Designing a minibinder against a bacterial YchJ-like domain

The binder covers a surface of the target made from one face of a helix, neighboring strands and the loops around them. Methionine, phenylalanine and leucine side chains give it a hydrophobic middle, with polar and charged groups at the rim. The target is a bacterial YchJ-like middle NTF2-like domain-containing protein, possibly just one domain of it, and the binder is a helical minibinder of 93 residues. Every complex described here is a model, and every binding outcome is a prediction drawn from those models, not a measurement.

Target sequence: MNCPCGNSQQSYETCCKKFHEGTPPSTAIELMRSRYSAYALKNADYIMDTTHPKSPYFEKKRTRWKHAILMFCNQNTFNQLEILDYGENWVHFKAYVSDFVLNEKSTFEKINQRWFYLKGELSQKATNPG

Starting binder: MSQEEKEKNLKELLKAIKKVVKETGDDIDAVMEVFKKYHDEKFKDSVFLKLNYSRIKVFIIDLVMESGDFSEEEQKEIKDEVLEKFKKWKASQ

Backbone model:
Amino acid sequence: MNCPCGNSQQSYETCCKKFHEGTPPSTAIELMRSRYSAYALKNADYIMDTTHPKSPYFEKKRTRWKHAILMFCNQNTFNQLEILDYGENWVHFKAYVSDFVLNEKSTFEKINQRWFYLKGELSQKATNPG
Amino acid sequence: MSQEEKEKNLKELLKAIKKVVKETGDDIDAVMEVFKKYHDEKFKDSVFLKLNYSRIKVFIIDLVMESGDFSEEEQKEIKDEVLEKFKKWKASQ
């Protein structure tokens, strides 16, 4: 079965499974793809564990946070991920989620050799970011 | 609206919801009126708000549950009512 992140038609077992089982992603892109797969597979713990403590999306009440992530995963389908551009600590992508498209520039930070999601900026309502 | 302004407005919405629940307990209609007002005045960018619907719903449910002593059946009714009111609001958009 293809990995939900859509990376080069790899299976989940050869692509994102190792990251969900504890192998740290080596790049921001690998982290971003593995988080997309985690949403698609309802792996809320991975989302929480890879969110930077200073992120505006970080929640101290872990049980409430997990329930919110699971509700989001249960109420949406994760249809496609398209990487548009990237740098060392950021990725610009389109994620096709249910009936809408997230056009986001996400930033990441590496702490003690592990990558964490820090924040995202959504494009304006126009189809061009700017 | 910048991403920082969107995030600030979300924090203000959650704070306003907390105030209404503190003042009224389980008045879910009052909570929905606050949500609708912030949606109409601050969040006409539906993608950002869509990303946060689940966070907002769970936040409301938790706060209302904490406002009193509810049986398991009453807790289910509170959860169902919050979810149904959001569904009705969303259908009206």

In the starting model, the binder's third helix supplies most of the interface. Binder L51 lies against target F72, F100, L102 and L122, while binder S54, K57 and V58 follow the target helix. Salt bridges join binder R55 to target E59, and binder D62 and E66 to target R64. From the binder's first helix, Q3 hydrogen-bonds to target Y57 and the backbone of G120 and L122. All swaps below are in the binder.

Trial 1. K87→R leaves computed binding about where it was. The position is in the binder's fourth helix, and neither lysine nor arginine keeps up a contact with the target, so exchanging one positive side chain for another has little to act on. The starting design stays.

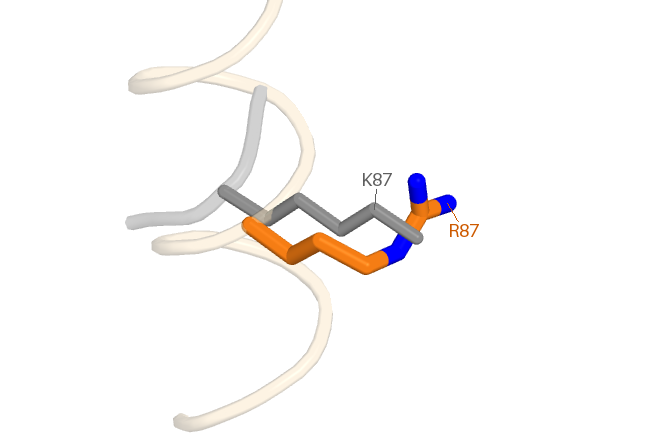
K87→R, with the old side chain in gray and the new in orange; target residues, blue in these close-ups, are too distant to be drawn here. The close-ups each come from a single predicted structure, whose polar contacts are dashed; the text follows the consensus of the predictions, so the two can differ.

Trial 2. V47→P, K50→L and D62→S together are predicted to impair binding severely. Before the swaps, V47 and K50 in the third helix rest on target F100, and D62 pairs with target R64. The variant cannot be placed reliably on the target. Proline may distort the helix, and serine lacks the charge for a salt bridge, but their effects cannot be separated. The swaps are dropped.

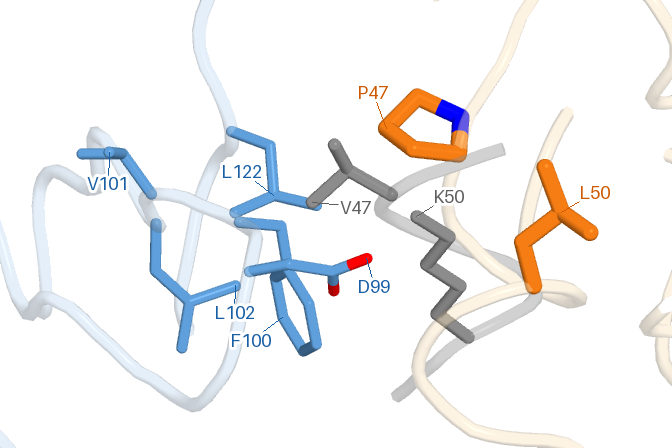
V47→P and K50→L, with the variant laid onto the earlier pose near target F100, L102 and L122.

Trial 3. With S54→Q, R55→F and E66→R, the design ranks far worse than the start. Binder S54 had been nestled against target M71 and F72, with R55 and E66 bridging to target E59 and R64. No dependable binding position emerges for the variant. Plausibly, glutamine crowds the helix contact, phenylalanine forfeits a charge pair, and the new arginine repels target R64. Any of these could contribute, and none of the swaps is kept.

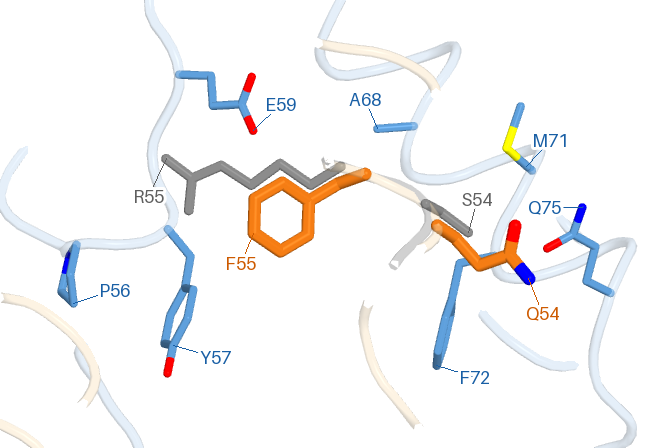
S54→Q and R55→F, overlaid on the earlier pose beside target E59, A68, M71 and F72.

Trial 4. F59→Y is expected to enhance affinity. Both rings, on the binder's third helix, lie against target R64, and the salt bridge from binder E66 to that arginine disappears. A hydroxyl may suit this polar edge, but the contacts do not explain the gain. The Y59 variant becomes the best design so far.

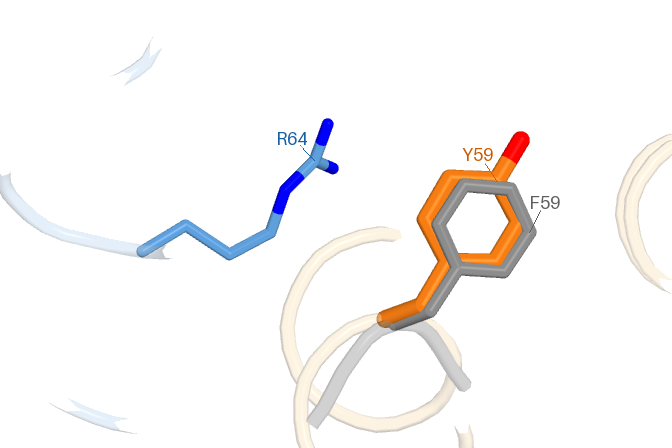
F59→Y next to target R64.

Trial 5. Computed binding goes up sharply with K6→E, M32→F and K57→A. In the first helix, K6 only grazed target L122 and E6 has no lasting contact; position 32, in the second helix, stays off the interface. In the third helix, A57 still touches target M71 but gives up the lysine's hydrogen bond to Q75. Binder Y53 now settles against target M71 and F72 and hydrogen-bonds to Q75. A few contacts go, including binder E7 with target P56, V58 with M71, and the hydrogen bond from S54 to the F72 backbone. Shortening residue 57 may make room for the tyrosine one turn away, though no swap is tested alone. All three are carried forward.

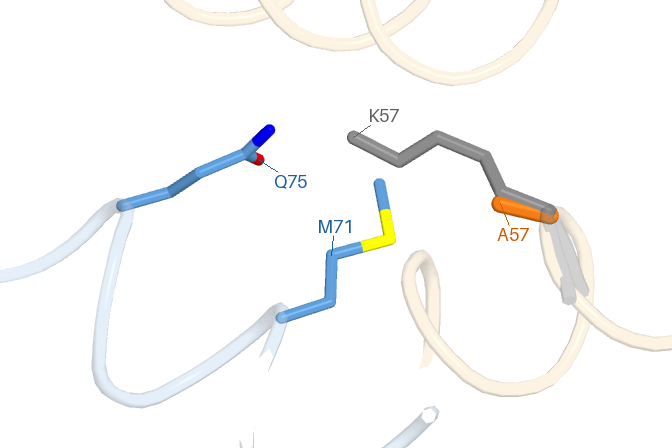
K57→A beside target M71 and Q75.

Trial 6. The combination R55→V, D62→G and K90→N ranks far worse than the best design so far. The binder adopts a different pose, with V55 against target F72, F100 and L102. The salt bridges from R55 to target E59 and from D62 to R64 are gone, as are the hydrogen bonds that K90, in the fourth helix, had been making to target N76 and the Q75 backbone. These polar links probably help hold the binder in register, and glycine may also loosen the helix. The variant is set aside.

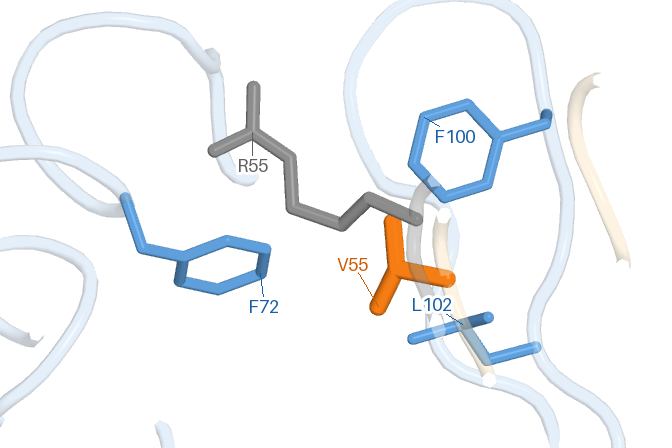
R55→V with target F72, F100 and L102, the old binder laid onto the new pose.

Trial 7. Q3→E, K50→I and R55→N are expected to reduce affinity greatly. The original residues hydrogen-bond to the target backbone at G120 and L122, lean on F100 and pair with E59, respectively. With all three replaced, the model finds no convincing arrangement. Every variant that has lost R55 has fared badly, which hints that its salt bridge matters, but each carried other swaps too. Nothing is carried forward.

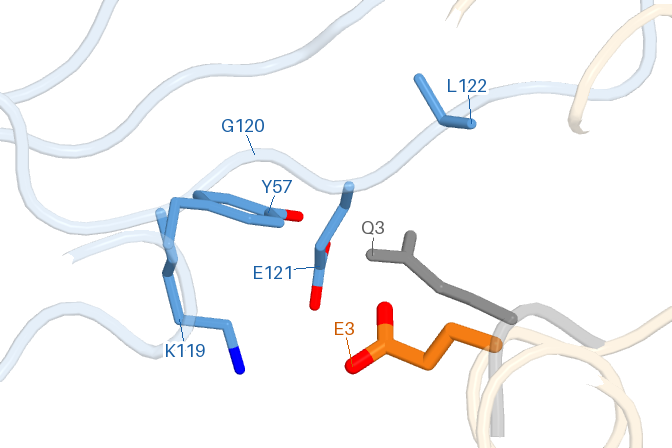
Q3→E, with the variant superposed on the earlier pose near target Y57, G120, E121 and L122.

Trial 8. Y53→E is predicted to impair binding. The tyrosine covers target M71 and F72 and hydrogen-bonds to Q75 and N76, whereas glutamate holds on to none of them. Nearby, binder F86 leaves target M71 and K90 loses its bond to the Q75 backbone. A new salt bridge from binder K50 to target D99 and a shifted backbone hydrogen bond from S54 evidently do not compensate. The likely reason is that a carboxylate cannot stand in for a ring on this hydrophobic patch. Y53 stays.

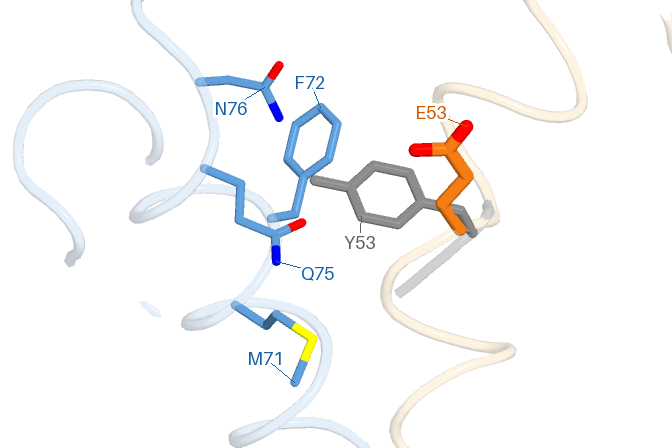
Y53→E facing target M71, F72, Q75 and N76.

Trial 9. When L51→F, S54→F and K90→L are made together, computed binding goes down steeply. L51 had filled the hydrophobic middle of the site, S54 had sat against target A68, M71 and F72 with a hydrogen bond to the A68 backbone, and K90 had bonded to Q75 and N76. The variant has no trustworthy modeled position. The added rings may overfill a snug interface, and leucine cannot supply lysine's hydrogen bonds. The set is dropped.

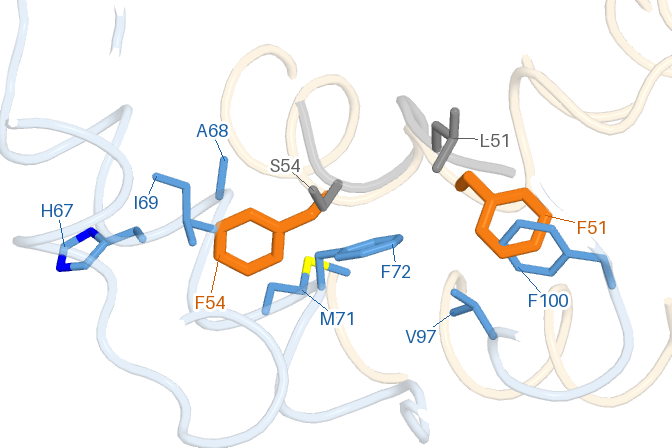
L51→F and S54→F, laid onto the earlier pose near target A68, M71, F72 and F100.

Trial 10. K50→R ranks about level with the best design so far. Arginine lies on target F100 as lysine did, probably because both have a long nonpolar stem with the charge at the tip. Binder V47 picks up target L122, while Q3 and F48 lose contacts with that residue and L51 loses F72. The reshuffle brings no predicted advantage, and K50 is retained.

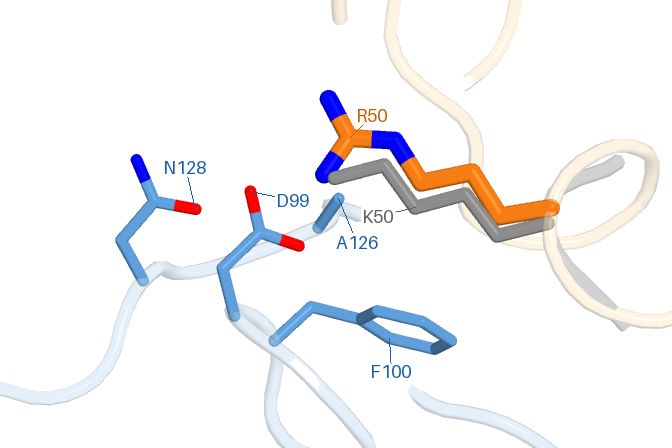
K50→R near target D99 and F100.

Trial 11. Y53→N is predicted to impair binding heavily. The ring's contacts with target M71, F72, Q75 and N76 give way to a complex too uncertain to interpret. Asparagine can hydrogen-bond, but it is short and offers little nonpolar surface. Together with trial 8, this suggests that polarity alone is not enough here, although the contacts do not show why asparagine fares worse than glutamate. The tyrosine is kept.

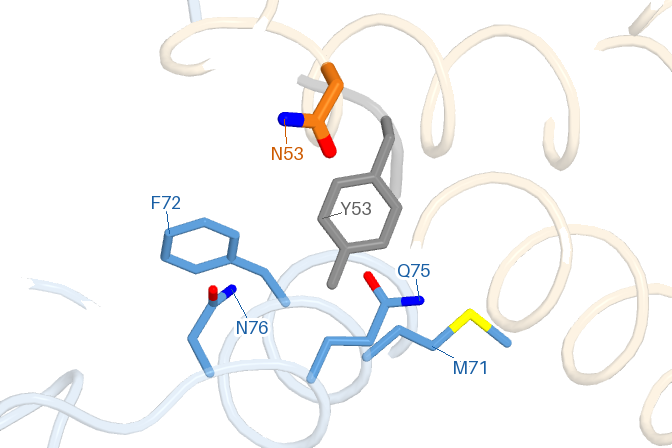
Y53→N with target M71, F72, Q75 and N76.

Trial 12. After V58→K, the design ranks far worse. The valine, in the third helix, fits against target R64, H67 and A68, and the lysine variant has no reliable placement. A long positive side chain probably lacks room between the helices and may be repelled by target R64. V58 stays.

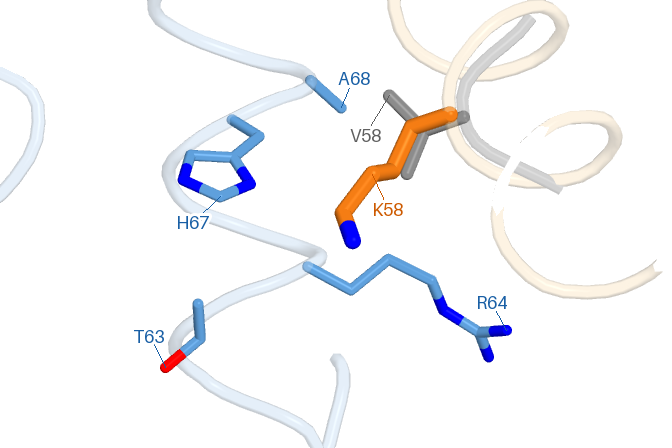
V58→K, with the variant overlaid on the earlier pose by target R64, H67 and A68.

Trial 13. L83→V is predicted to improve binding. The leucine, in the fourth helix, presses on target M71, while the shorter valine only brushes M71 and Q75. Less bulk might ease the fit of binder Y53 and F86, which also meet M71, but the contacts give no clear reason for the gain. The V83 variant is now the best design so far.

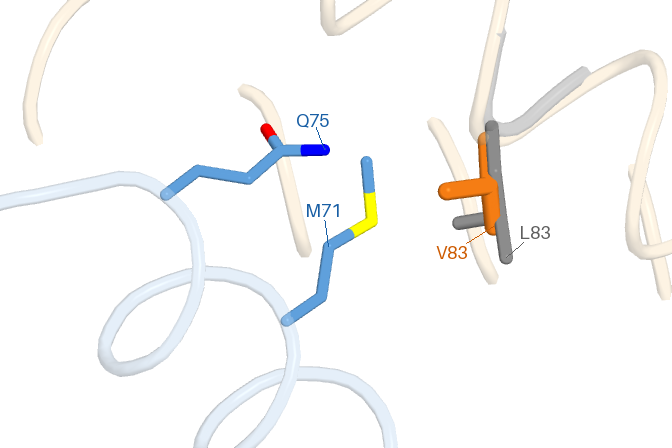
L83→V beside target M71 and Q75.

Trial 14. S54→K is expected to reduce affinity by a wide margin. Serine fits against target A68, M71 and F72 and hydrogen-bonds to the A68 backbone. With lysine, the binder moves to another pose, where K54 forms a salt bridge with target E104 and touches Y57, G120 and L122. Those new contacts most likely reflect displacement from a space too tight for lysine, a reading that also fits the variants with glutamine or phenylalanine here. S54 is retained.

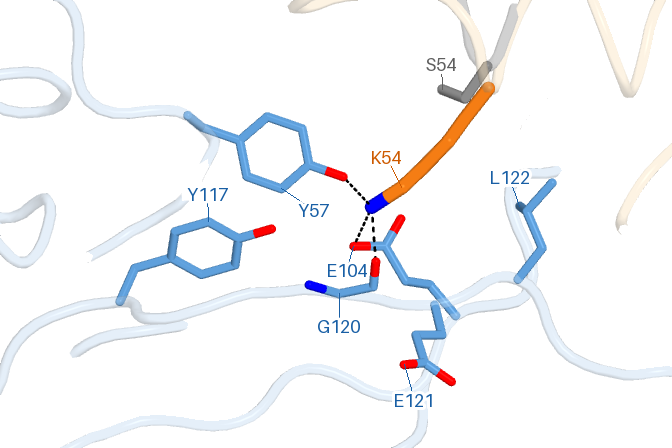
S54→K near target Y57, E104, G120 and L122, the old binder laid onto the new pose.

Trial 15. Computed binding goes down with Q3→E, Y59→F and K90→R. Binder E3 touches target Y57 and keeps a hydrogen bond to the G120 backbone but loses the one to L122, perhaps because glutamate lacks glutamine's donor group. F59, like Y59, only skims target R64, though it undoes the favorable swap of trial 4. R90 leaves target Q75 and N76 for D99 and F100. Binder V47, F48 and Y53 lose hydrophobic contacts, while new ones form with target A126 and Q75. The decline cannot be assigned to one swap, and none is adopted.

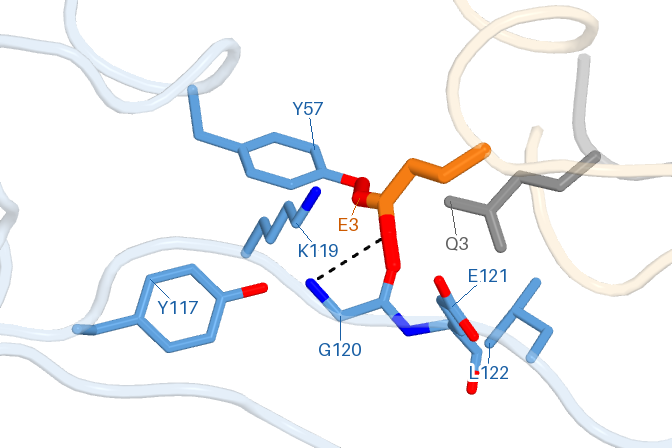
Q3→E near target Y57, G120 and L122.

Trial 16. L51→M makes little difference to predicted binding. Methionine keeps the leucine's contacts with target F72, F100 and L102 but not L122. A flexible hydrophobic side chain of similar size seems to serve about equally well, and L51 stays.

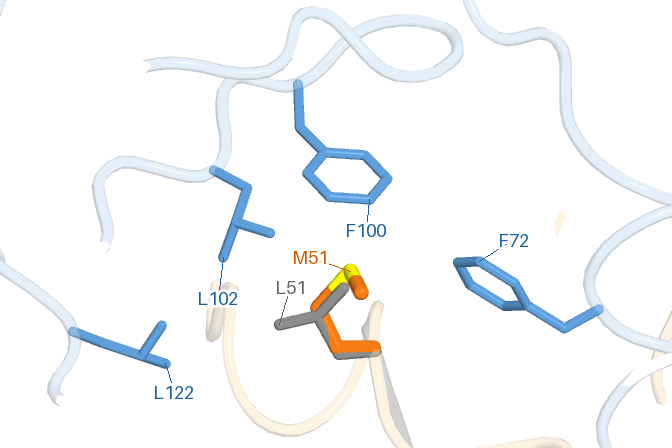
L51→M among target F72, F100, L102 and L122.

The best design overall is the one from trial 13, carrying K6→E, M32→F, K57→A, F59→Y and L83→V. It ranks far better than the start, and its interface is modeled with confidence.

Final binder: MSQEEEEKNLKELLKAIKKVVKETGDDIDAVFEVFKKYHDEKFKDSVFLKLNYSRIAVYIIDLVMESGDFSEEEQKEIKDEVVEKFKKWKASQ

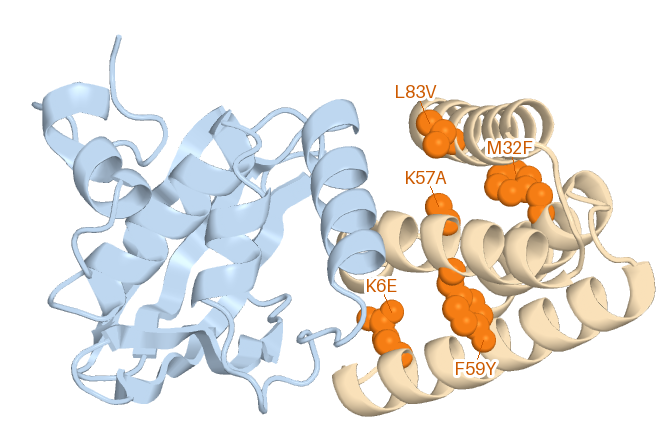
The whole final complex, with the target in pale blue, the binder in pale orange and the side chains that differ from the start as orange spheres.

For this target, the predictions favor a binder helix that covers the hydrophobic middle and fits closely along the target helix. Binder position 51 suits leucine or methionine against target F72, F100 and L102, flanked by V47, F48 and a long lysine or arginine at 50. Position 53 favors tyrosine, whose ring covers target M71 and F72 while its hydroxyl reaches Q75 and N76. Small side chains do best along the target helix: serine at 54, valine at 58 and, on less direct evidence, alanine at 57. Beside binder F86, valine is preferred to leucine at 83, and tyrosine is preferred to phenylalanine at 59.

At the rim, the best model keeps binder R55 paired with target E59, D62 with R64, K90 bonded to Q75 and N76, and Q3 bonded to the G120 and L122 backbone, although none of these is tested singly. The predictions argue most directly against lysine at 54 or 58 and against replacing the ring at 53 with a smaller polar side chain. More tentatively, they discourage added bulk at the center, proline or glycine in the contact helix, and removing several rim contacts at once.